Client: The target is a winged helix-turn-helix domain-containing protein from Desulfosarcina, possibly just one domain of it: MQSEPDKKIALKQLRQERRQSIKKATAAMKAQRKTIKAIEASLSNGAATVPEIAVRAGIPTDEALWFIATMKKYGQVVEEGKDGGYYRYTSIHAEAEDKKTGDRP

The starting binder is this antibody Fv: VH: EVQLVESGGGLVQPGGSLRLSCAASGFTVSNYNMNWVRQAPGKGLEWVSYISALTGNNYYADSVKGRFTISRDNAKNSLYLQMNSLRAEDTAVYYCARGMGNPDSPIDGLAFDYWGQGTLVTVSS VL: DIVMTQSPLSLPVTPGEPASISCRSSQSLYFSGGKYALDWYLQKPGQSPQLLIYLANNRASGVPDRFSGSGSGTDFTLKISRVEAEDVGVYYCMQGLNYTTFGQGTRLEIK

Here is the predicted structure of the unmutated complex.
Amino acid sequence: MQSEPDKKIALKQLRQERRQSIKKATAAMKAQRKTIKAIEASLSNGAATVPEIAVRAGIPTDEALWFIATMKKYGQVVEEGKDGGYYRYTSIHAEAEDKKTGDRP
Amino acid sequence: EVQLVESGGGLVQPGGSLRLSCAASGFTVSNYNMNWVRQAPGKGLEWVSYISALTGNNYYADSVKGRFTISRDNAKNSLYLQMNSLRAEDTAVYYCARGMGNPDSPIDGLAFDYWGQGTLVTVSS
Amino acid sequence: DIVMTQSPLSLPVTPGEPASISCRSSQSLYFSGGKYALDWYLQKPGQSPQLLIYLANNRASGVPDRFSGSGSGTDFTLKISRVEAEDVGVYYCMQGLNYTTFGQGTRLEIK
């Protein structure tokens, strides 16, 4: 059973844990934004397969697959043809911005 | 001329720590994926870690995850490997290696086109 | 993980004769546009590894024409048309498709 001083200690600990959790969440969001921007940059010159995106963005292929699947779910990339059994992907933003040069053979 | 020079190897007890350095010249480290590769005496090559040029994110082999930390210092044009909780099986020559790639043609950046001479790490009681 | 398996592990060769080294991956190394994420290195005695072939069939700068790479999917080959004394060392294949892994190495020796 907690006394009044024990409740003060517990509350202080909870506030400290919350601050650390907020720091972690903020850092994770920044890392995700960097990765998303790297993937979008990798698609600026046209559609690409997931392995090709991974190489261009400098990330492992399984990580690239996860981000592409997520970005597709939220309408940030779309499938555009196939290459060697893999779908090619293009960015909604890159497709719109690079319409004159993107996707040209 | 592209050069990579590793340093910081030595003898350390199990559970100890070492920090390896790789000084780069002839190119800008932050423009390339940079790698650590190790080779135990008489054994083959084992990839250890890389840091992504574009994102700065770090990636590790399972054998070192949680114990080793890769980093770079762009001002010193250098790559580092902080090795903690060292084990006997970490005994190896450690190479730094540049991921092949060119800012103008990054799609060719899968291979390691330049390697350092290596630095020996010995983990022994 | 993508497992890389080399054969043979030891390759004694008479100078002037051809040599062939096989590398197999546990899954396809297809990258894009007919390219495969498979590279070859030579480690000469007492030296660091050096790149020979990248993307399965492209010779790195300064690599002699007697070296060639071929293959697709999961099966890759490094060929040396005429082995010279300077070719002695250990040859490694490496996949760069998802986290890097190396084959076990093939030791080429002059008999």
């Amino acid at each position: 059973m907690q006394s009044e001083p024990d409740k003060k200690i517990a509350l202080k600990q909870l506030r400290q844990e919350r601050r650390q959790s907020i720091k972690k969440a903020t850092a994770a969001m920044k890392a995700q934004r960097k990765t998303i921007k790297a993937i979008e940059a990798s698609l600026s010159n046209g559609a690409a397969t997931v392995p090709e995106i991974a190489v261009r963005a400098g990330i492992p292929t399984d990580e690239a697959l996860w981000f592409i699947a997520t970005m597709k779910k939220y309408g940030q990339v779309v499938e555009e043809g196939k290459d060697g059994g893999y779908y090619r992907y293009t960015s909604i933003h890159a497709e719109a911005e690079d319409k004159k040069t993107g996707d040209r053979p | 001329e592209v050069q990579l020079v590793e340093s910081g190897g030595g003898l350390v007890q199990p559970g100890g720590s070492l920090r390896l350095s790789c000084a780069a010249s002839g190119f800008t480290v932050s423009n390339y994926n940079m790698n650590w590769v190790r080779q135990a005496p008489g054994k083959g090559l084992e990839w250890v870690s890389y840091i992504s040029a574009l994102t700065g994110n770090n990636y590790y082999a399972d054998s070192v995850k949680g114990r080793f930390t890769i980093s770079r210092d762009n001002a010193k044009n250098s790559l580092y490997l902080q090795m903690n909780s060292l084990r006997a099986e970490d005994t190896a020559v450690y190479y730094c290696a540049r991921g092949m790639g060119n800012p103008d043609s990054p799609i060719d950046g899968l291979a390691f086109d330049y390697w350092g001479q290596g630095t020996l790490v010995t983990v022994s009681s | 993980d993508i497992v890389m398996t080399q054969s043979p592990l030891s390759l004694p060769v008479t100078p002037g004769e051809p040599a062939s080294i096989s590398c197999r991956s546990s899954q396809s190394l297809y990258f894009s546009g007919g390219k495969y994420a498979l590279d070859w290195y030579l480690q000469k005695p007492g030296q660091s590894p050096q790149l020979l072939i990248y993307l399965a069939n492209n010779r790195a700068s300064g690599v002699p024409d007697r070296f060639s790479g071929s293959g697709s999917g999961t099966d890759f080959t490094l060929k040396i048309s005429r082995v010279e004394a300077e070719d002695v060392g250990v040859y490694y294949c490496m996949q760069g498709l998802n986290y890097t892994t190396f084959g076990q190495g093939t030791r080429l020796e002059i008999k």

Where do they meet?

Consultant: All structures and outcomes here are computed predictions, untested by experiment. Antibody residues are marked HC or LC for heavy or light chain, numbered sequentially along each; unmarked residues are the target's.

The site centers on a target loop, G58 to P60, and its neighboring helices. In CDR-H2, HC Y50 and HC S52 hydrogen-bond to the G58 backbone, while HC Y59 lies against P60 and bonds to E63. CDR-H3 meets V55 and R56. CDR-L1 spans E52, D83 and Y86, and CDR-L3 reaches P51 and P60 to D62.

Client: What happens with HC N33->S, HC N57->Q and HC L110->D?

Consultant: The combination is predicted to be severely damaging, so the starting design remains the current lead. There, HC N33 grazes G58, HC N57 hydrogen-bonds to T35, and HC L110 rests on V55. The variant cannot be placed reliably on the target. A carboxylate beside nonpolar V55 may be costly, but that mutation is not isolated.

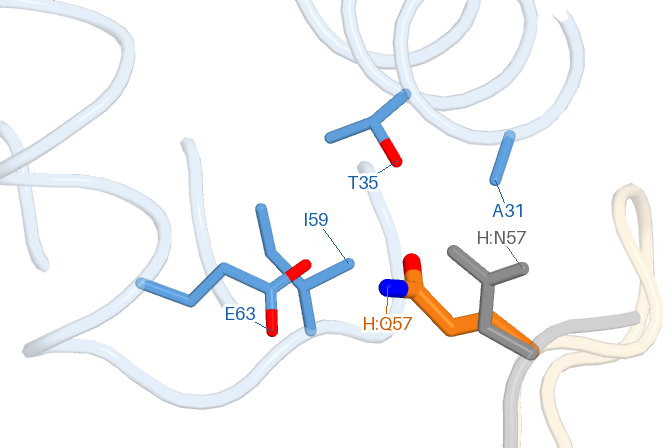
HC N57->Q is overlaid on the earlier pose near T35, I59 and E63, with the old side chain gray, the new one orange and target residues blue. In every panel, a dashed line is a polar contact in that particular model; the text counts only contacts that most of the models share.

Client: How about HC L54->F, HC D104->G and HC G109->S?

Consultant: Predicted binding is stronger, and this design becomes the current lead. In CDR-H2, HC F54 extends the leucine's contact with A38 to A41, plausibly because small alanines leave room for a ring against the helix. In CDR-H3, HC position 104 still has no lasting contact and HC position 109 still skims V55. Nearby HC D108 gains packing and a salt bridge with R56, though it also approaches the like-charged E52. Either loop could account for the gain.

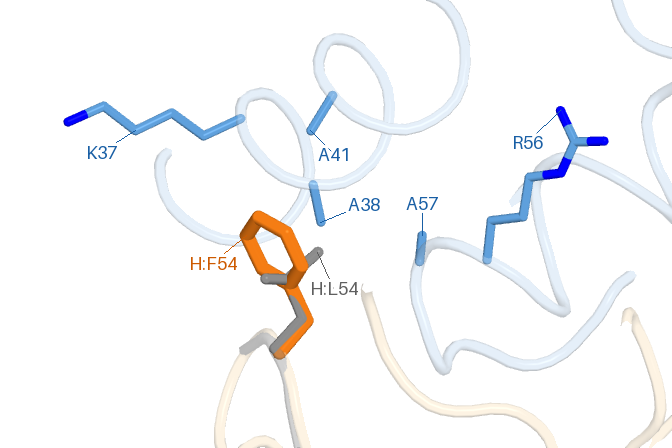
HC L54->F is shown with target residues K37, A38 and A41.

Client: And HC S52->N, HC Y59->L and LC Y99->E on that background?

Consultant: They are computed to be highly unfavorable and are dropped. In the current lead, HC S52 bonds to the G58 backbone, HC Y59 bonds to E63, and both tyrosines lie against P60. No dependable pose emerges for the variant. Aromatic rings pair well with proline, so removing them may undermine the center of the site.

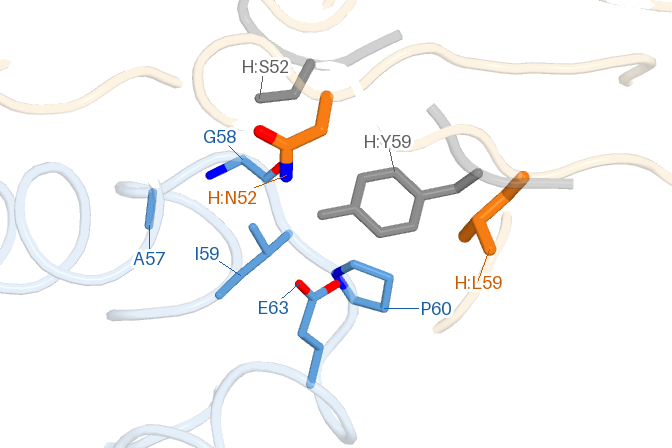
HC S52->N and HC Y59->L appear beside G58, P60 and E63.

Client: What do HC D108->L, HC A111->P and LC N98->V do?

Consultant: Predicted binding is far weaker, so the current lead stays. The new contacts are unknown because placement is uncertain. However, leucine cannot reproduce the salt bridge from HC D108 to R56, and valine lacks the amide that LC N98 offers the T61 and D62 backbone. HC A111 has no stable contact, though proline there could reshape CDR-H3.

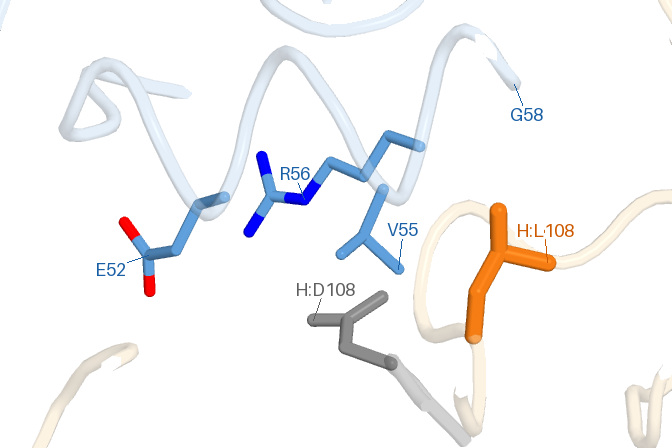
HC D108->L is shown near E52, V55 and R56.

Client: What about LC Y30->M alone?

Consultant: It is predicted to be damaging and is not kept. This CDR-L1 tyrosine hydrogen-bonds to D83 and lies across D83, G84 and Y86. Methionine touches G84 and makes a backbone hydrogen bond with Y86, but loses D83. The patch appears to prefer a broad ring with a polar tip.

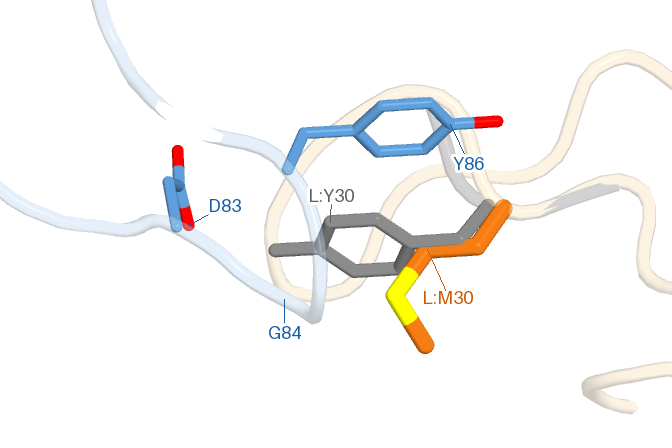
LC Y30->M is drawn with D83, G84 and Y86.

Client: How does HC T55->K fare?

Consultant: Predicted binding is weaker, so threonine stays. Its packing against K34 gives way to a backbone hydrogen bond with that residue. Meanwhile, HC S52 loses its bond to G58, and HC F54 leaves A38 and A41. The longer side chain may unsettle CDR-H2 as a whole.

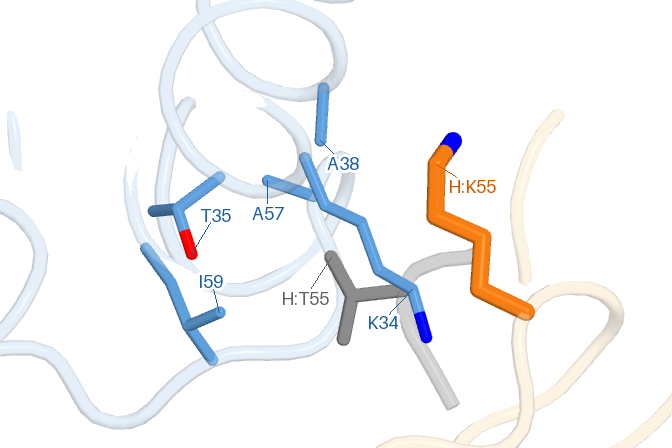
HC T55->K appears with K34, T35 and A38.

Client: Suppose the design carries HC N31->D, HC F54->Y and LC N98->P?

Consultant: That set is computed to be very unfavorable and is discarded. HC N31 has no persistent contact, HC F54 covers A38 and A41, and LC N98 bonds to the T61 and D62 backbone. Proline cannot donate such hydrogen bonds, but with no trustworthy pose for the variant, that is only a candidate explanation.

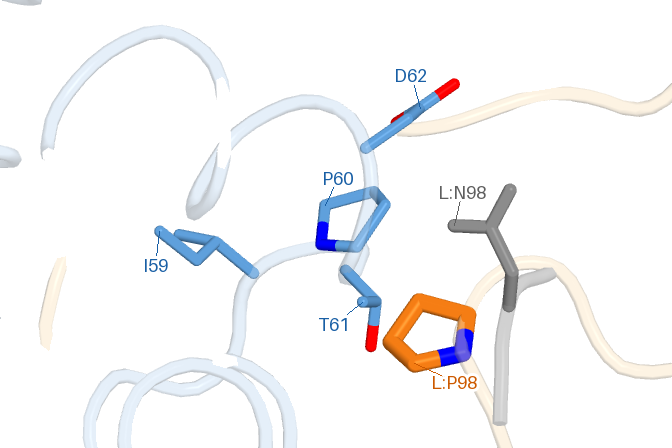
LC N98->P is overlaid on the earlier pose beside P60, T61 and D62.

Client: And HC F54->W, HC S109->R and LC Y30->L?

Consultant: Predicted binding is much weaker, and none is retained. Tryptophan still covers A38 and A41. Arginine loses the serine's faint touch on V55, and neighboring HC D108 loses its salt bridge to R56. LC L30 contacts Y86 but gives up D83 and G84. Losses in both CDR-H3 and CDR-L1 probably contribute.

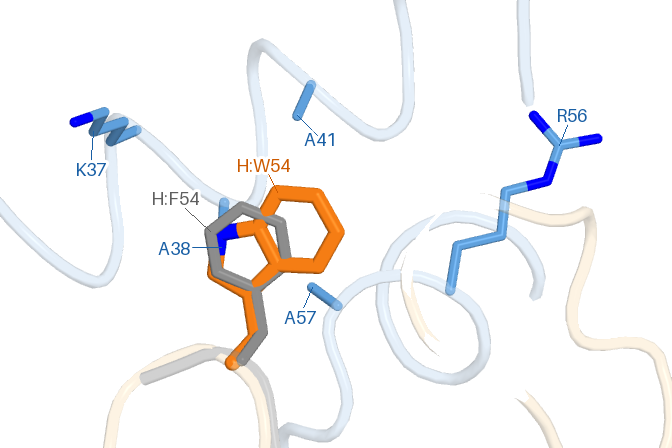
HC F54->W is shown against K37, A38 and A41.

Client: What comes of HC D108->Y, LC Y30->S and LC G33->N?

Consultant: Together they are predicted to be damaging, leaving the current lead in place. HC Y108 only brushes V55 and R56, where aspartate forms a salt bridge to R56. LC S30 keeps just a trace of the Y86 contact, and LC N33 lacks the glycine's backbone bond to D83. LC L97 also comes off P51. The interface seems to trade specific interactions for glancing ones.

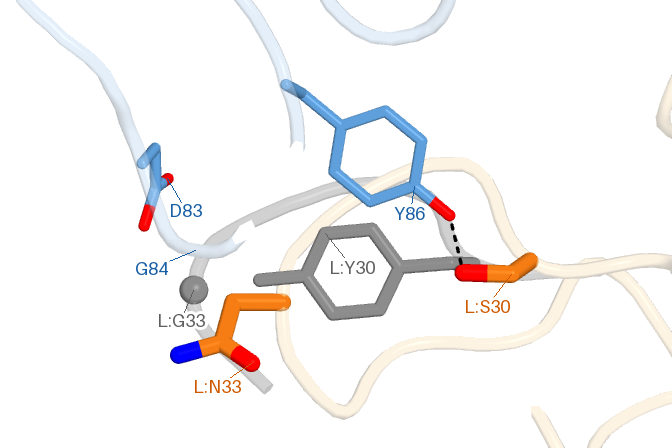
LC Y30->S and LC G33->N appear with D83, G84 and Y86.

Client: How about HC Y50->T, LC Y30->F and LC S32->Y?

Consultant: This design is computed to be strongly unfavorable and is set aside. HC T50 loses the tyrosine's hold on G58. LC F30 still lies against D83 and Y86, and LC Y32 against E52, but the hydrogen bonds to both acids disappear. HC F54 also loses A41. This suggests that packing alone does not replace well-placed hydroxyls.

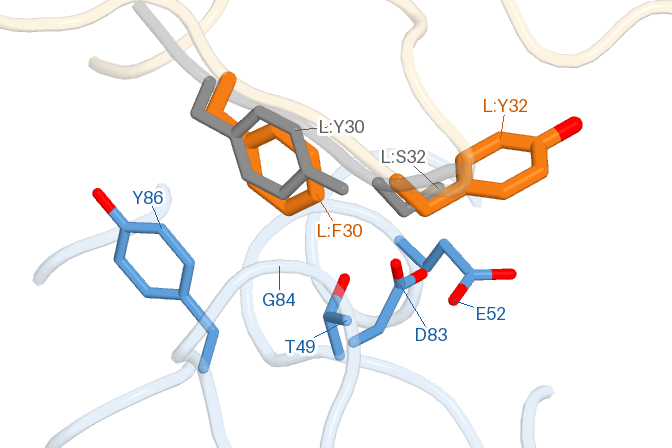
LC Y30->F and LC S32->Y are drawn with E52, D83 and Y86.

Client: What does HC Y50->L do by itself?

Consultant: Predicted binding is weaker, so tyrosine remains. Leucine scarcely reaches G58 and has no hydroxyl for its backbone, and the bond from HC S52 to G58 goes too. The tyrosine's reach may help seat CDR-H2 on this loop, where glycine leaves the backbone accessible.

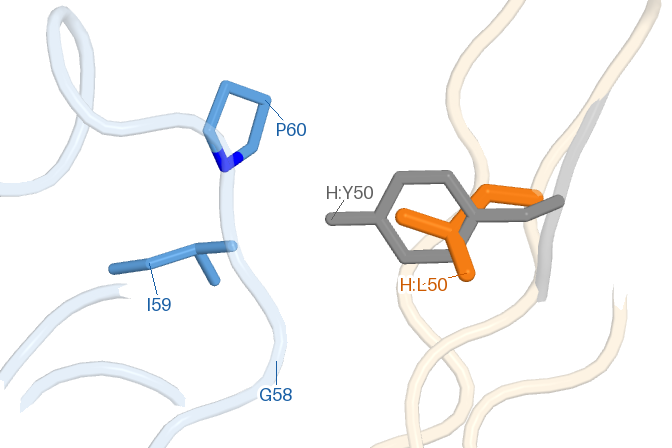
HC Y50->L is shown beside G58, I59 and P60.

Client: And HC N58->P?

Consultant: It is predicted to be advantageous and joins the current lead. Neither residue makes sustained contact with the target, so contacts do not explain the gain. Proline restricts the backbone and might steady CDR-H2.

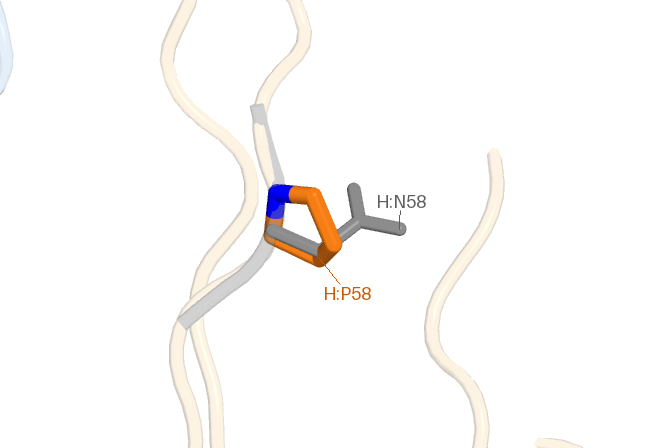
HC N58->P is shown with no target residue close enough to draw.

Client: What about HC T55->N, HC Y59->I and HC S109->F?

Consultant: They are predicted to be very damaging and are not adopted. The binder shifts on the target. HC N55 trades K34 packing for a bond to the A57 backbone, HC I59 lies along G58 to P60 but loses E63, and HC F109 loses the slight V55 contact. HC Y50 and HC S52 both lose their bonds to G58, and the new contacts apparently fail to compensate.

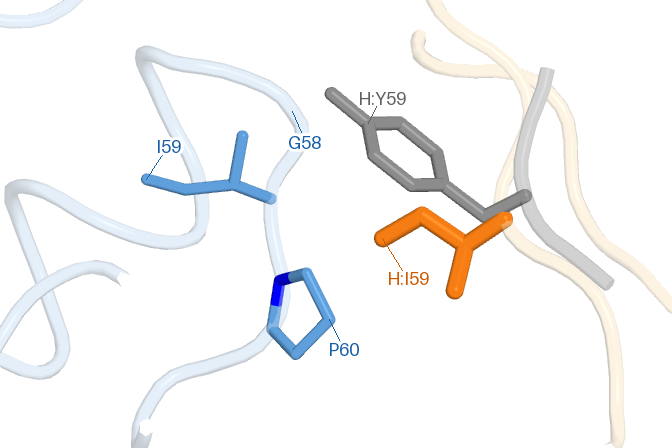
HC Y59->I appears near G58, I59 and P60, with the old binder overlaid on the new pose.

Client: How do HC N57->K, HC L110->A and LC G33->K fare?

Consultant: The set is computed to be favorable and enters the current lead. HC N57, by now only grazing T35, becomes a lysine that forms a salt bridge with E63. LC K33 keeps the backbone bond to D83 and adds a salt bridge to E52, despite the nearby positive R56 and R88. HC A110 retains little of the leucine's V55 packing. The new charge pairs plausibly outweigh those costs, though no mutation is isolated.

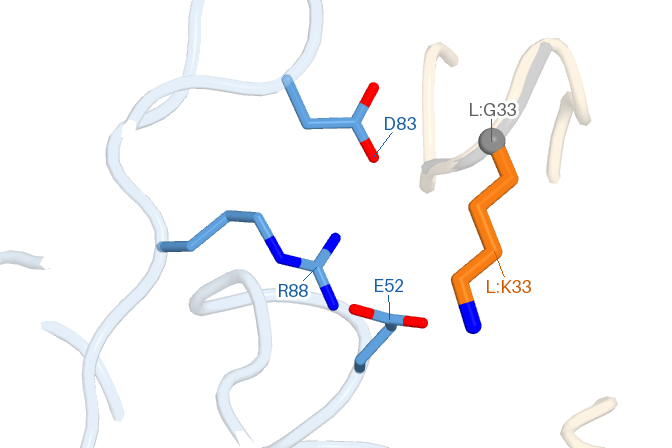
LC G33->K is drawn with E52, D83 and R88.

Client: And HC I107->D?

Consultant: It is predicted to be tolerated, with essentially no change, so the current lead keeps isoleucine. Although this CDR-H3 residue touches R56 in the starting design, neither side chain engages the target consistently now, which may explain the indifference.

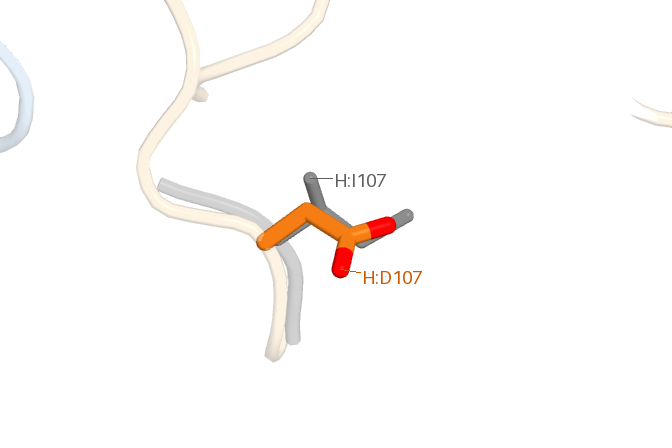
HC I107->D is shown without any target residue near enough to draw.

Client: Which design is best overall?

Consultant: It carries HC L54->F, HC N57->K, HC N58->P, HC D104->G, HC G109->S, HC L110->A and LC G33->K. Its predicted binding is far stronger than the starting design's, with moderate confidence in the modelled interface.

Its sequence is: VH: EVQLVESGGGLVQPGGSLRLSCAASGFTVSNYNMNWVRQAPGKGLEWVSYISAFTGKPYYADSVKGRFTISRDNAKNSLYLQMNSLRAEDTAVYYCARGMGNPGSPIDSAAFDYWGQGTLVTVSS VL: DIVMTQSPLSLPVTPGEPASISCRSSQSLYFSKGKYALDWYLQKPGQSPQLLIYLANNRASGVPDRFSGSGSGTDFTLKISRVEAEDVGVYYCMQGLNYTTFGQGTRLEIK

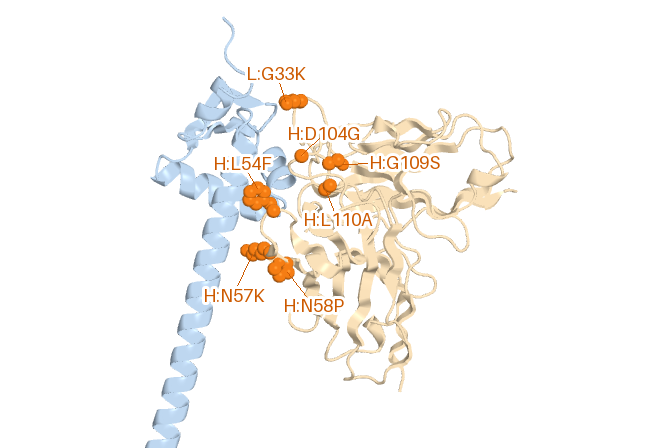
The whole final complex shows the target in pale blue and the binder in pale orange, with side chains that differ from the start as orange spheres.

Client: So what does this target want from a binder?

Consultant: The predictions favor tyrosines that both pack and hydrogen-bond, HC Y50 at G58 and LC Y30 at D83, along with compact HC T55 beside K34 and proline at HC position 58. Single mutations support each of these.

Less directly, combined mutations favor HC F54 over A38 and A41, and the rings of HC Y59 and LC Y99 around P60. They also point to small polar HC S52 and LC N98 against the target's backbone, and to complementary charges: HC K57 with E63, LC K33 with E52, and HC D108 with R56.

The predictions argue against swapping the hydrogen-bonding tyrosines for aliphatic side chains, placing lysine at HC position 55, or making changes that pull CDR-H2 away from G58.